Student: One arginine stands out on this target, phosphoglycolate phosphatase from Pseudomonadota: it lies near the end of a helix, and an acidic side chain of the starting nanobody grips it. I'd like to learn what makes a better binder here.
Target sequence: MTLDLRLVRAVAFDLDGTLVDSAPDIQHALNEALKNEGLQYFDLDQVRGWIGDGPDMLIARALAHQGLNDAEDELRTRLRRWFDAATLAAPLAGGTVYPGIVDLVAGLHRLLPMVAVTNKPTPLARAVLDAAGVLPFLDGVHGADAPALRKPAPAMLLAASERLGVQPRQMLMVGDSEPDMRSAQAAGCPAMLVTWGYGHEKLGGWPDSQRVASPNTCCRRCARRAPAANRFATPRRPSCPLAEGPPSRSS
Starting nanobody: QVQLQESGGGLVQAGGSLRLSCAASGNIFSTSPRGWYRQAPGKERELVAGIDRRDSTDYADSVKGRFTISRDNAKNTVYLQMNSLKPEDTAVYYCAVPGLGGSLFDPSPLYWGQGTQVTVSS

The two are predicted to dock like this:
């Protein structure tokens, strides 16, 4: 499928590795949960490799890595409760919003509806998005509140499409990892892989038409980040000399 | 695809009023942003007024207080009420819809109407 941004009427964003660099906060929340249960801690590089499938899978990987594959459900439930509490207490204390993201979403907010679509559970996702200053610009947050919702399943994207009143082919999925791209393919959504997050390197065999590395502009010398404020409310003639102009016909 | 139809232009004496309409059809939401631009003979096209997805409006300094942009979502139509018209307002007026264009990070106008002539005689 050739990506044509002209057909896009809504945007769905992944959260971790796309909007925010949240790995330090995820590590902190995991290690607080492990500490409260007297278990081994993990460093940032290890935890970063486990991000993307939600906190239950993160905990499962942490338990497996210390020989506790058959841990009781009660322990897993307590670890999840500790993890969620630590996340809510400090949703983005160590992490950061990727440069340009707040300006991007503030500008797009005036143009078209946007949602977050993430394997992070909805309450945790909302807390992180609020701390990031992104939440006020979103028209919804779709977290993986049950295992069947998790990407690469298409369920959250289909629900977002229905909620926004757009067809899946009109909703662009923007993410950094394979679950994002596969979820979009399954839902019938166009997709864009960003190359500043955690998981894009594993997708070296994915089509280049679904990748973005930097802003696309009318020319390199004219490259500008679009300002967030009022560009869409007060469109001006393009400042780039190569930008498309309106027709100059007289009636 | 998106189609924009301007109407309401014409000849009017200075001090008079005109109301331009921009009806949109095709693959576009009624709440999508709209802009009005104008191009006088021999001049570059300039923004006149805009209304965004959230109904926030903005105006060029030269028309502020005289022109009003408004929207009727039921008719998928945007209006430009032009009062106290001056000969300097003589131009072809174009409706435009901004969008993503060629980049997620650099939205630009994607669709233009054919234009409607406004002529203000002194």
């Amino acid at each position: 499928m050739t990506l044509d941004l002209r057909l896009v009427r809504a945007v769905a964003f992944d959260l971790d590795g796309t909007l925010v660099d949240s790995a330090p906060d995820i590590q902190h929340a995991l290690n607080e949960a492990l500490k409260n249960e007297g278990l081994q801690y993990f460093d940032l590089d290890q935890v970063r490799g486990w991000i993307g499938d939600g906190p239950d899978m993160l905990i499962a990987r942490a338990l497996a890595h210390q020989g506790l594959n058959d841990a009781e459900d009660e322990l897993r439930t307590r670890l999840r409760r500790w993890f969620d509490a630590a996340t809510l207490a400090a949703p983005l204390a160590g992490g950061t919003v990727y440069p340009g993201i707040v300006d991007l979403v503030a500008g797009l907010h005036r143009l078209l509806p946007m949602v977050a679509v993430t394997n992070k559970p909805t309450p945790l996702a909302r807390a992180v998005l609020d701390a990031a200053g992104v939440l006020p610009f979103l028209d919804g947050v779709h977290g993986a509140d049950a295992p069947a919702l998790r990407k690469p399943a298409p369920a959250m994207l289909l629900a977002a499409s229905e909620r926004l009143g757009v067809q899946p082919r009109q909703m662009l999925m923007v993410g950094d990892s394979e679950p994002d791209m596969r979820s979009a393919q399954a839902a019938g959504c166009p997709a864009m892989l960003v190359t500043w997050g955690y998981g894009h390197e594993k997708l070296g065999g994915w089509p280049d038409s679904q990748r973005v590395a930097s802003p696309n502009t009318c020319c390199r010398r004219c490259a500008r980040r679009a300002p967030a404020a009022n560009r869409f409310a007060t469109p001006r003639r393009p400042s780039c000399p190569l930008a498309e102009g309106p027709p100059s016909r007289s009636s | 695809q998106v189609q924009l139809q301007e109407s309401g232009g014409g000849l009017v004496q200075a001090g008079g009023s005109l109301r331009l309409s921009c009806a949109a059809s095709g693959n576009i939401f009624s709440t999508s942003p709209r802009g009005w631009y104008r191009q006088a003979p021999g001049k570059e096209r300039e923004l006149v007024a805009g209304i965004d997805r959230r109904d926030s409006t903005d105006y060029a300094d030269s028309v502020k207080g005289r022109f009003t942009i408004s929207r009727d979502n039921a008719k998928n139509t945007v209006y430009l009420q032009m009062n106290s018209l001056k000969p300097e307002d003589t131009a072809v007026y174009y409706c435009a819809v901004p969008g993503l264009g060629g980049s997620l990070f650099d939205p630009s106008p994607l669709y233009w109407g054919q234009g409607t002539q406004v002529t203000v005689s002194s």
Which arginine is it, and what surrounds it?

Tutor: It is the target's R110. The binder's D52, in CDR2, forms a salt bridge with it, and next door the binder's R53 pairs with the target's D139. CDR1 lies near the target's R9 and V166, while CDR3 spreads over leucines such as L5, L111 and L112. Structures and effects alike are computed from modelled interfaces, not measured by experiment. Numbering runs sequentially along each chain.

Student: Start with CDR3. What does the substitution G102R do?

Tutor: The G102R mutant ranks worse, so the starting design remains the running best. G102 only grazes the target's L5, and the arginine that replaces it has no reliable modelled position. A likely reason is that a long, charged side chain is a poor match for a leucine.

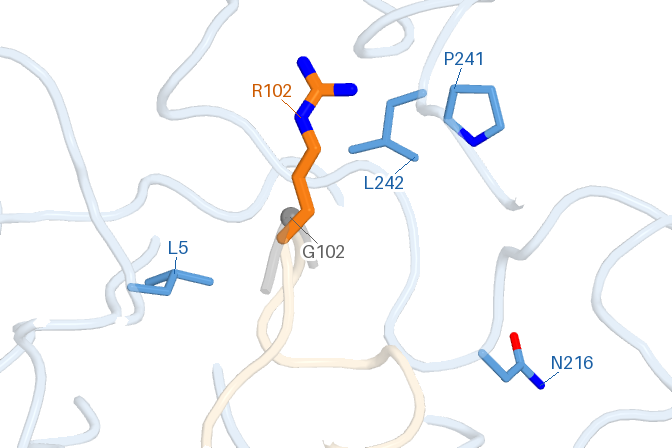
Close-up of G102R, old side chain gray, new one orange, with the target's L5, N216, P241 and L242 in blue. In every panel, a dashed line is a polar contact in that particular model; a bond that most other predictions lack is treated as absent in the text.

Student: Further along the same loop, what about D106G?

Tutor: D106G is predicted to be strongly deleterious, and it is not kept. D106 makes only light contact with the target's T217 and A226, and the model cannot place G106 with confidence. Contacts that slight don't account for so large a drop. Glycine does remove a negative charge from a region of the target that holds several arginines, which may contribute.

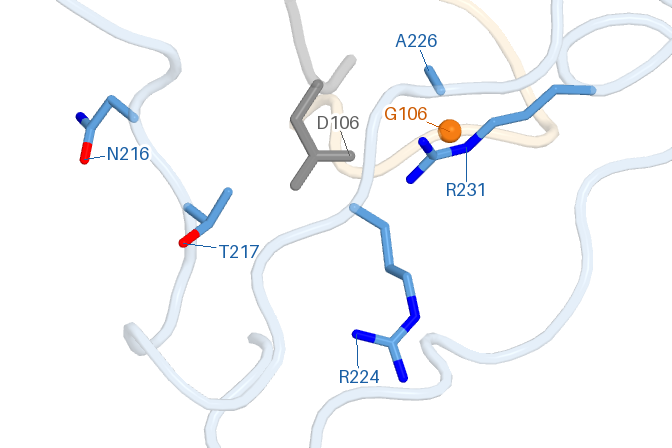
Close-up of D106G, laid onto the earlier design's pose, with the target's N216, T217, R224, A226 and R231.

Student: Now a conservative one in CDR2: I51L.

Tutor: Conservative or not, this mutant ranks far worse, and I51 stays. The isoleucine lightly touches the target's F232; the leucine's placement is uncertain. Both side chains are greasy and equal in size, so the contacts leave the result unexplained.

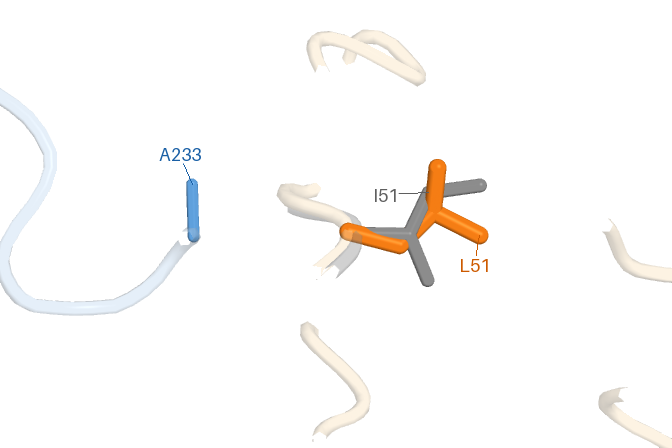
Close-up of I51L, laid onto the earlier design's pose, with the target's A233.

Student: Also in CDR2, how does R54N fare?

Tutor: Far worse than the running best, which is unchanged. R54 lies against the target's H109, whereas N54 has no dependable modelled contact. Asparagine is much shorter than arginine, so it probably covers less of the histidine.

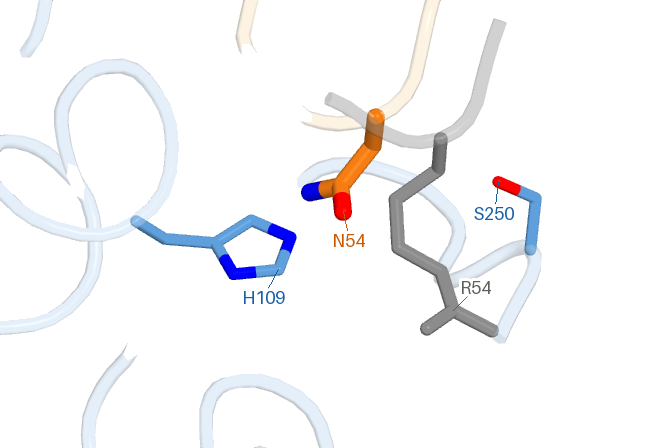
Close-up of R54N, with the target's H109 and S250.

Student: And R54F, at that same position?

Tutor: R54F ranks better and becomes the running best. F54 still covers the target's H109 and now reaches R110 too, though the whole pose shifts. A broad aromatic ring can stack on both histidine and arginine, which plausibly suits this spot better than a short polar side chain.

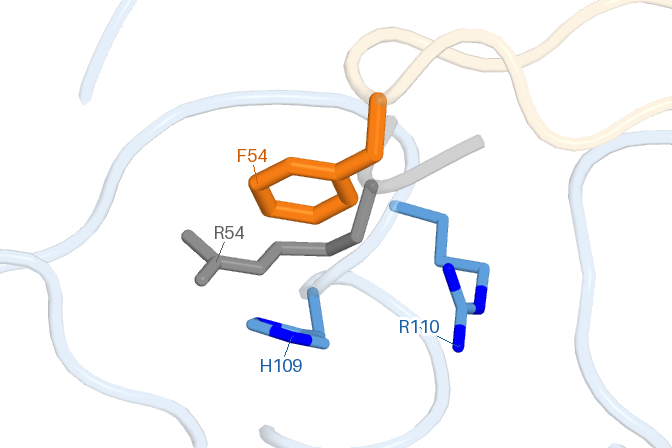
Close-up of R54F, with the target's H109 and R110.

Student: With F54 in place, what if the acid that grips R110 goes, as in D52G?

Tutor: That substitution is predicted to be highly deleterious, so D52 stays. In the running best, D52 packs against the target's R110 and forms a salt bridge with it. Glycine has no side chain to do either, and its pose is uncertain. Losing the charge pair is the likely cause.

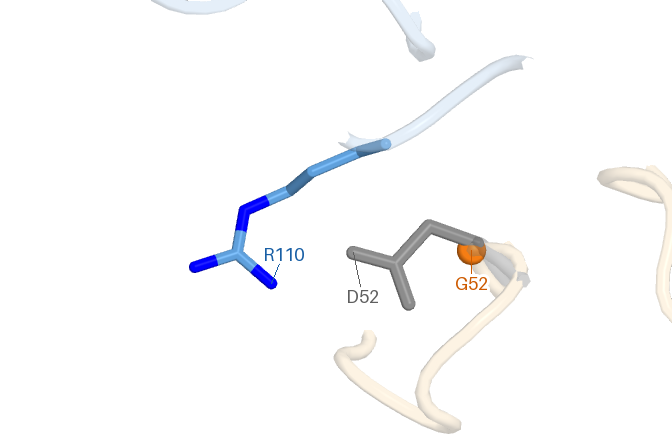
Close-up of D52G, laid onto the earlier design's pose, with the target's R110.

Student: Over in CDR1, does F29L change anything?

Tutor: It is predicted to be beneficial, and L29 joins F54 in the running best. Phenylalanine and leucine touch the same target residues, R9, P113 and V166. The contact list therefore doesn't show where the gain comes from; it shows only that a smaller greasy side chain serves this patch.

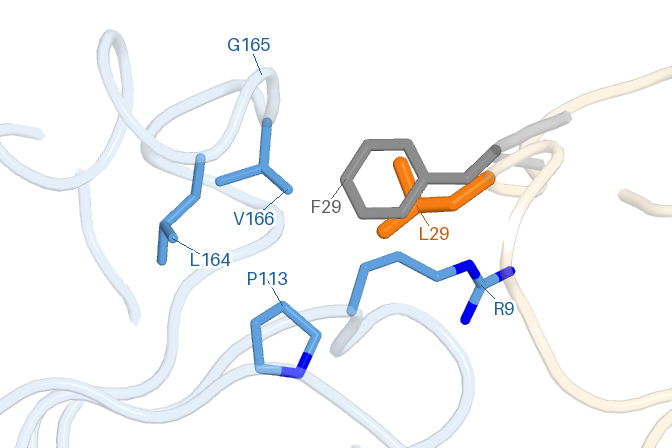
Close-up of F29L, with the target's R9, P113, L164, G165 and V166.

Student: Back to CDR3: P109I?

Tutor: The P109I mutant ranks far worse and is dropped. P109 rests on the target's F232 and A233, while I109 has no trustworthy placement. Isoleucine is just as hydrophobic, so the loss may come from giving up proline's rigid ring, which restrains the loop.

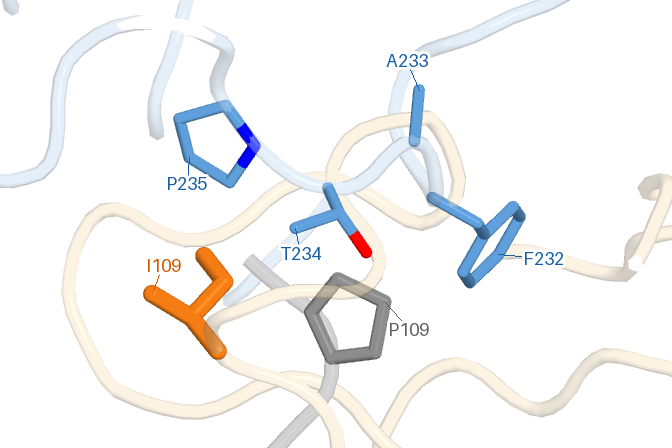
Close-up of P109I, laid onto the earlier design's pose, with the target's F232, A233, T234 and P235.

Student: And a larger aromatic, F105W?

Tutor: Neutral, by prediction, so F105 is retained. Both rings pack on the target's L104 and V212. The tryptophan adds contact with P215 and a side-chain hydrogen bond to that residue's backbone, and the binder's N27 gains one to the backbone of the target's L7. These extras bring no predicted advantage, and the contacts don't say why.

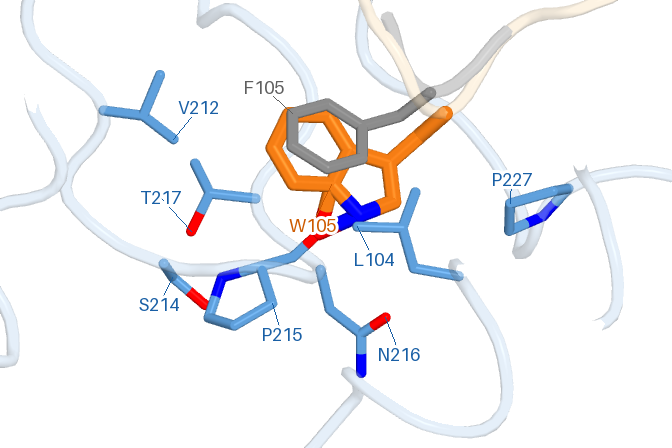
Close-up of F105W, with the target's L104, V212, S214, P215, N216, T217 and P227.

Student: What about filling a glycine position with G101L?

Tutor: This mutant ranks worse, and G101 stays. The glycine brushes the target's L5 and R6; the leucine finds no lasting contact with the target, and the pose moves. A greasy side chain without a partner probably gains nothing here.

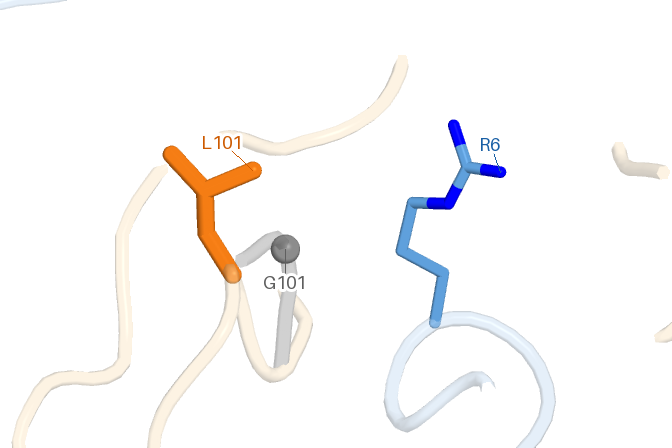
Close-up of G101L, with the target's R6.

Student: Next, a pair: R34N/S56T, one in CDR1 and one in CDR2.

Tutor: Together they rank far worse, and neither is carried forward. The replaced residues keep their light contacts: position 34 with the target's F232, position 56 with its R110 and R231. But the pose shifts. The binder's N27 loses its hydrogen bonds to the target's R9 and Q170, and L29 comes away from R9. Those distant losses may explain the drop, but the pair can't show which substitution is responsible.

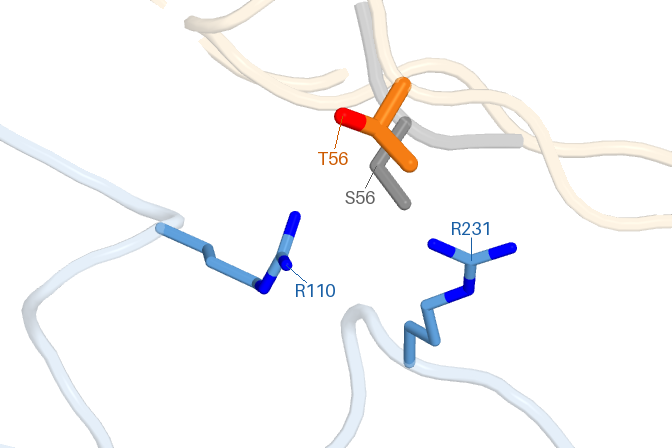
Close-up of S56T from the R34N/S56T mutant, with the target's R110 and R231.

Student: Another pair, both in CDR3: P98L/G101L.

Tutor: This double mutant ranks better, and both leucines enter the running best. L98 keeps the contact with the target's F232 but gives up L111, and L101 now packs on R6. Elsewhere, the binder's L47 reaches the target's N230, S56 hydrogen-bonds to R231 and D58 meets F232, while P33 loses F232. G101L alone ranked worse, in the same background, so its value seems to depend on its partner. P98L was never tried alone, so the credit stays shared.

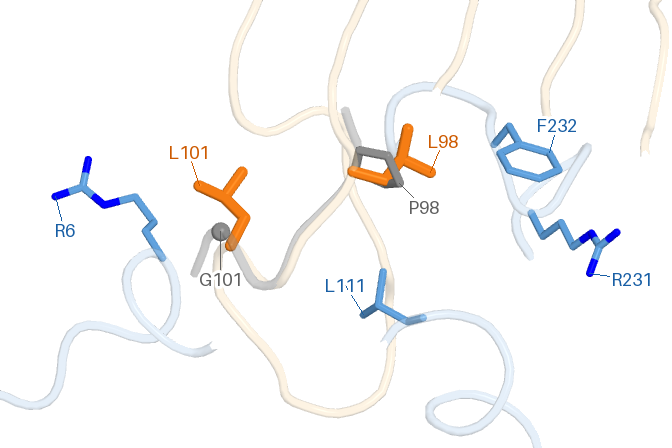
Close-up of P98L/G101L, with the target's R6, L111, R231 and F232.

Student: Position 105 again, this time F105Y?

Tutor: Ranking about level with the running best, F105Y is not adopted. In the current pose F105 packs on the target's D103, L104 and N216; Y105 keeps only L104. Like the tryptophan, the tyrosine still sets an aromatic ring against L104, perhaps enough to hold the ranking.

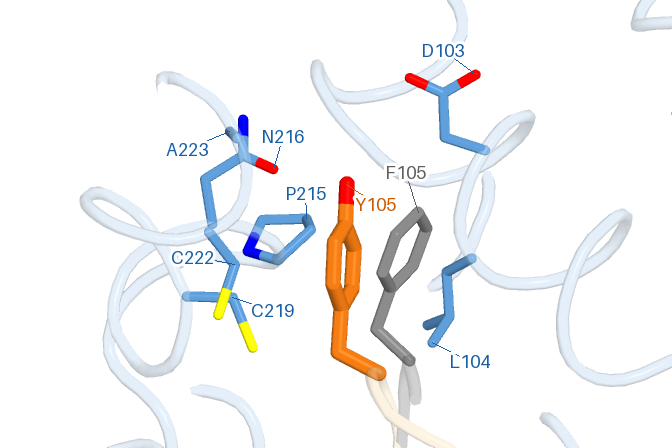
Close-up of F105Y, with the target's D103, L104, P215, N216, C219, C222 and A223.

Student: And S108R, nearby in CDR3?

Tutor: Another substitution predicted to be neutral, so S108 remains. Both side chains pack on the target's P235, and R108 also reaches S239. The binder's Y37 gains the target's T234, but S56 loses its hydrogen bond to R231. R108 also sits near R225, another positive charge, which may offset the added contact.

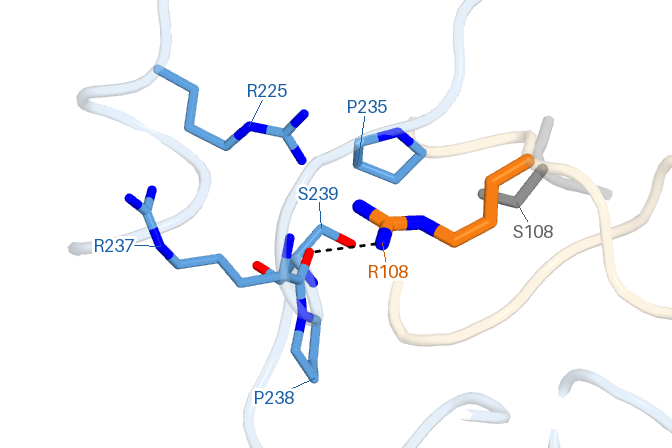
Close-up of S108R, with the target's R225, P235, R237, P238 and S239.

Student: Finally, L98T/L101Y, which changes both new leucines?

Tutor: It ranks far worse, and the leucines stay. They pack on the target's F232 and R6, while neither replacement can be placed confidently. Threonine is smaller and more polar than leucine, so it may cover F232 less well, but the pair doesn't reveal how the loss divides.

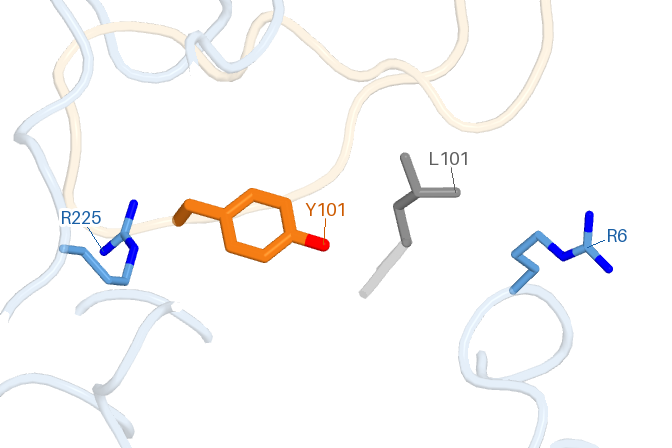
Close-up of L101Y from the L98T/L101Y mutant, laid onto the earlier design's pose, with the target's R6 and R225.

Student: So which design finishes as the overall best?

Tutor: The one carrying F29L, R54F, P98L and G101L, which ranks far better than the start.
Final nanobody: QVQLQESGGGLVQAGGSLRLSCAASGNILSTSPRGWYRQAPGKERELVAGIDRFDSTDYADSVKGRFTISRDNAKNTVYLQMNSLKPEDTAVYYCAVLGLLGSLFDPSPLYWGQGTQVTVSS

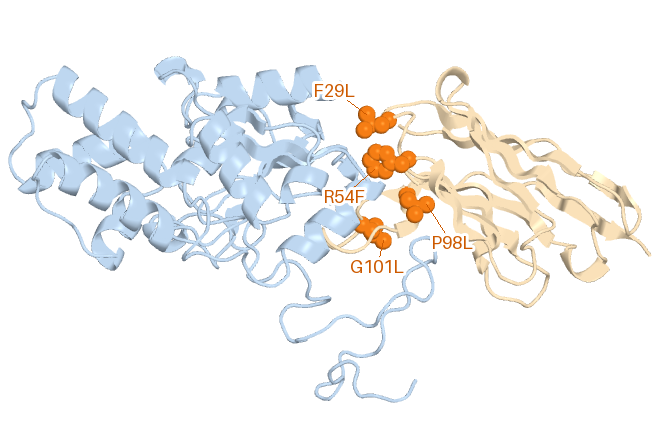
The whole final complex, target pale blue and binder pale orange, with the side chains that differ from the start as orange spheres.

Student: What, then, does this target want from a binder?

Tutor: The predictions favor negative charge facing its arginines. In the final model D52 pairs with the target's R110 and R231, D58 with R231, and D106 with R225; replacing D52 or D106 with glycine is predicted to be very costly. R53, never varied, spans H109 to P113 and pairs with D139, so it looks worth keeping.

Around that charged core, position 54 favors a broad aromatic over a short polar side chain, and position 29 favors leucine over phenylalanine. Position 105 accepts any of the three aromatics tried. Leucines at 98 and 101 are favored as a pair, though their separate shares are unknown. I51 and P109 are best left alone, even against similar greasy side chains.

What to avoid is glycine in place of the acids, arginine at 102, and a lone leucine at 101. Added positive charge brings no predicted gain at either position tried, 102 or 108. Whether any of these designs really binds is still unknown.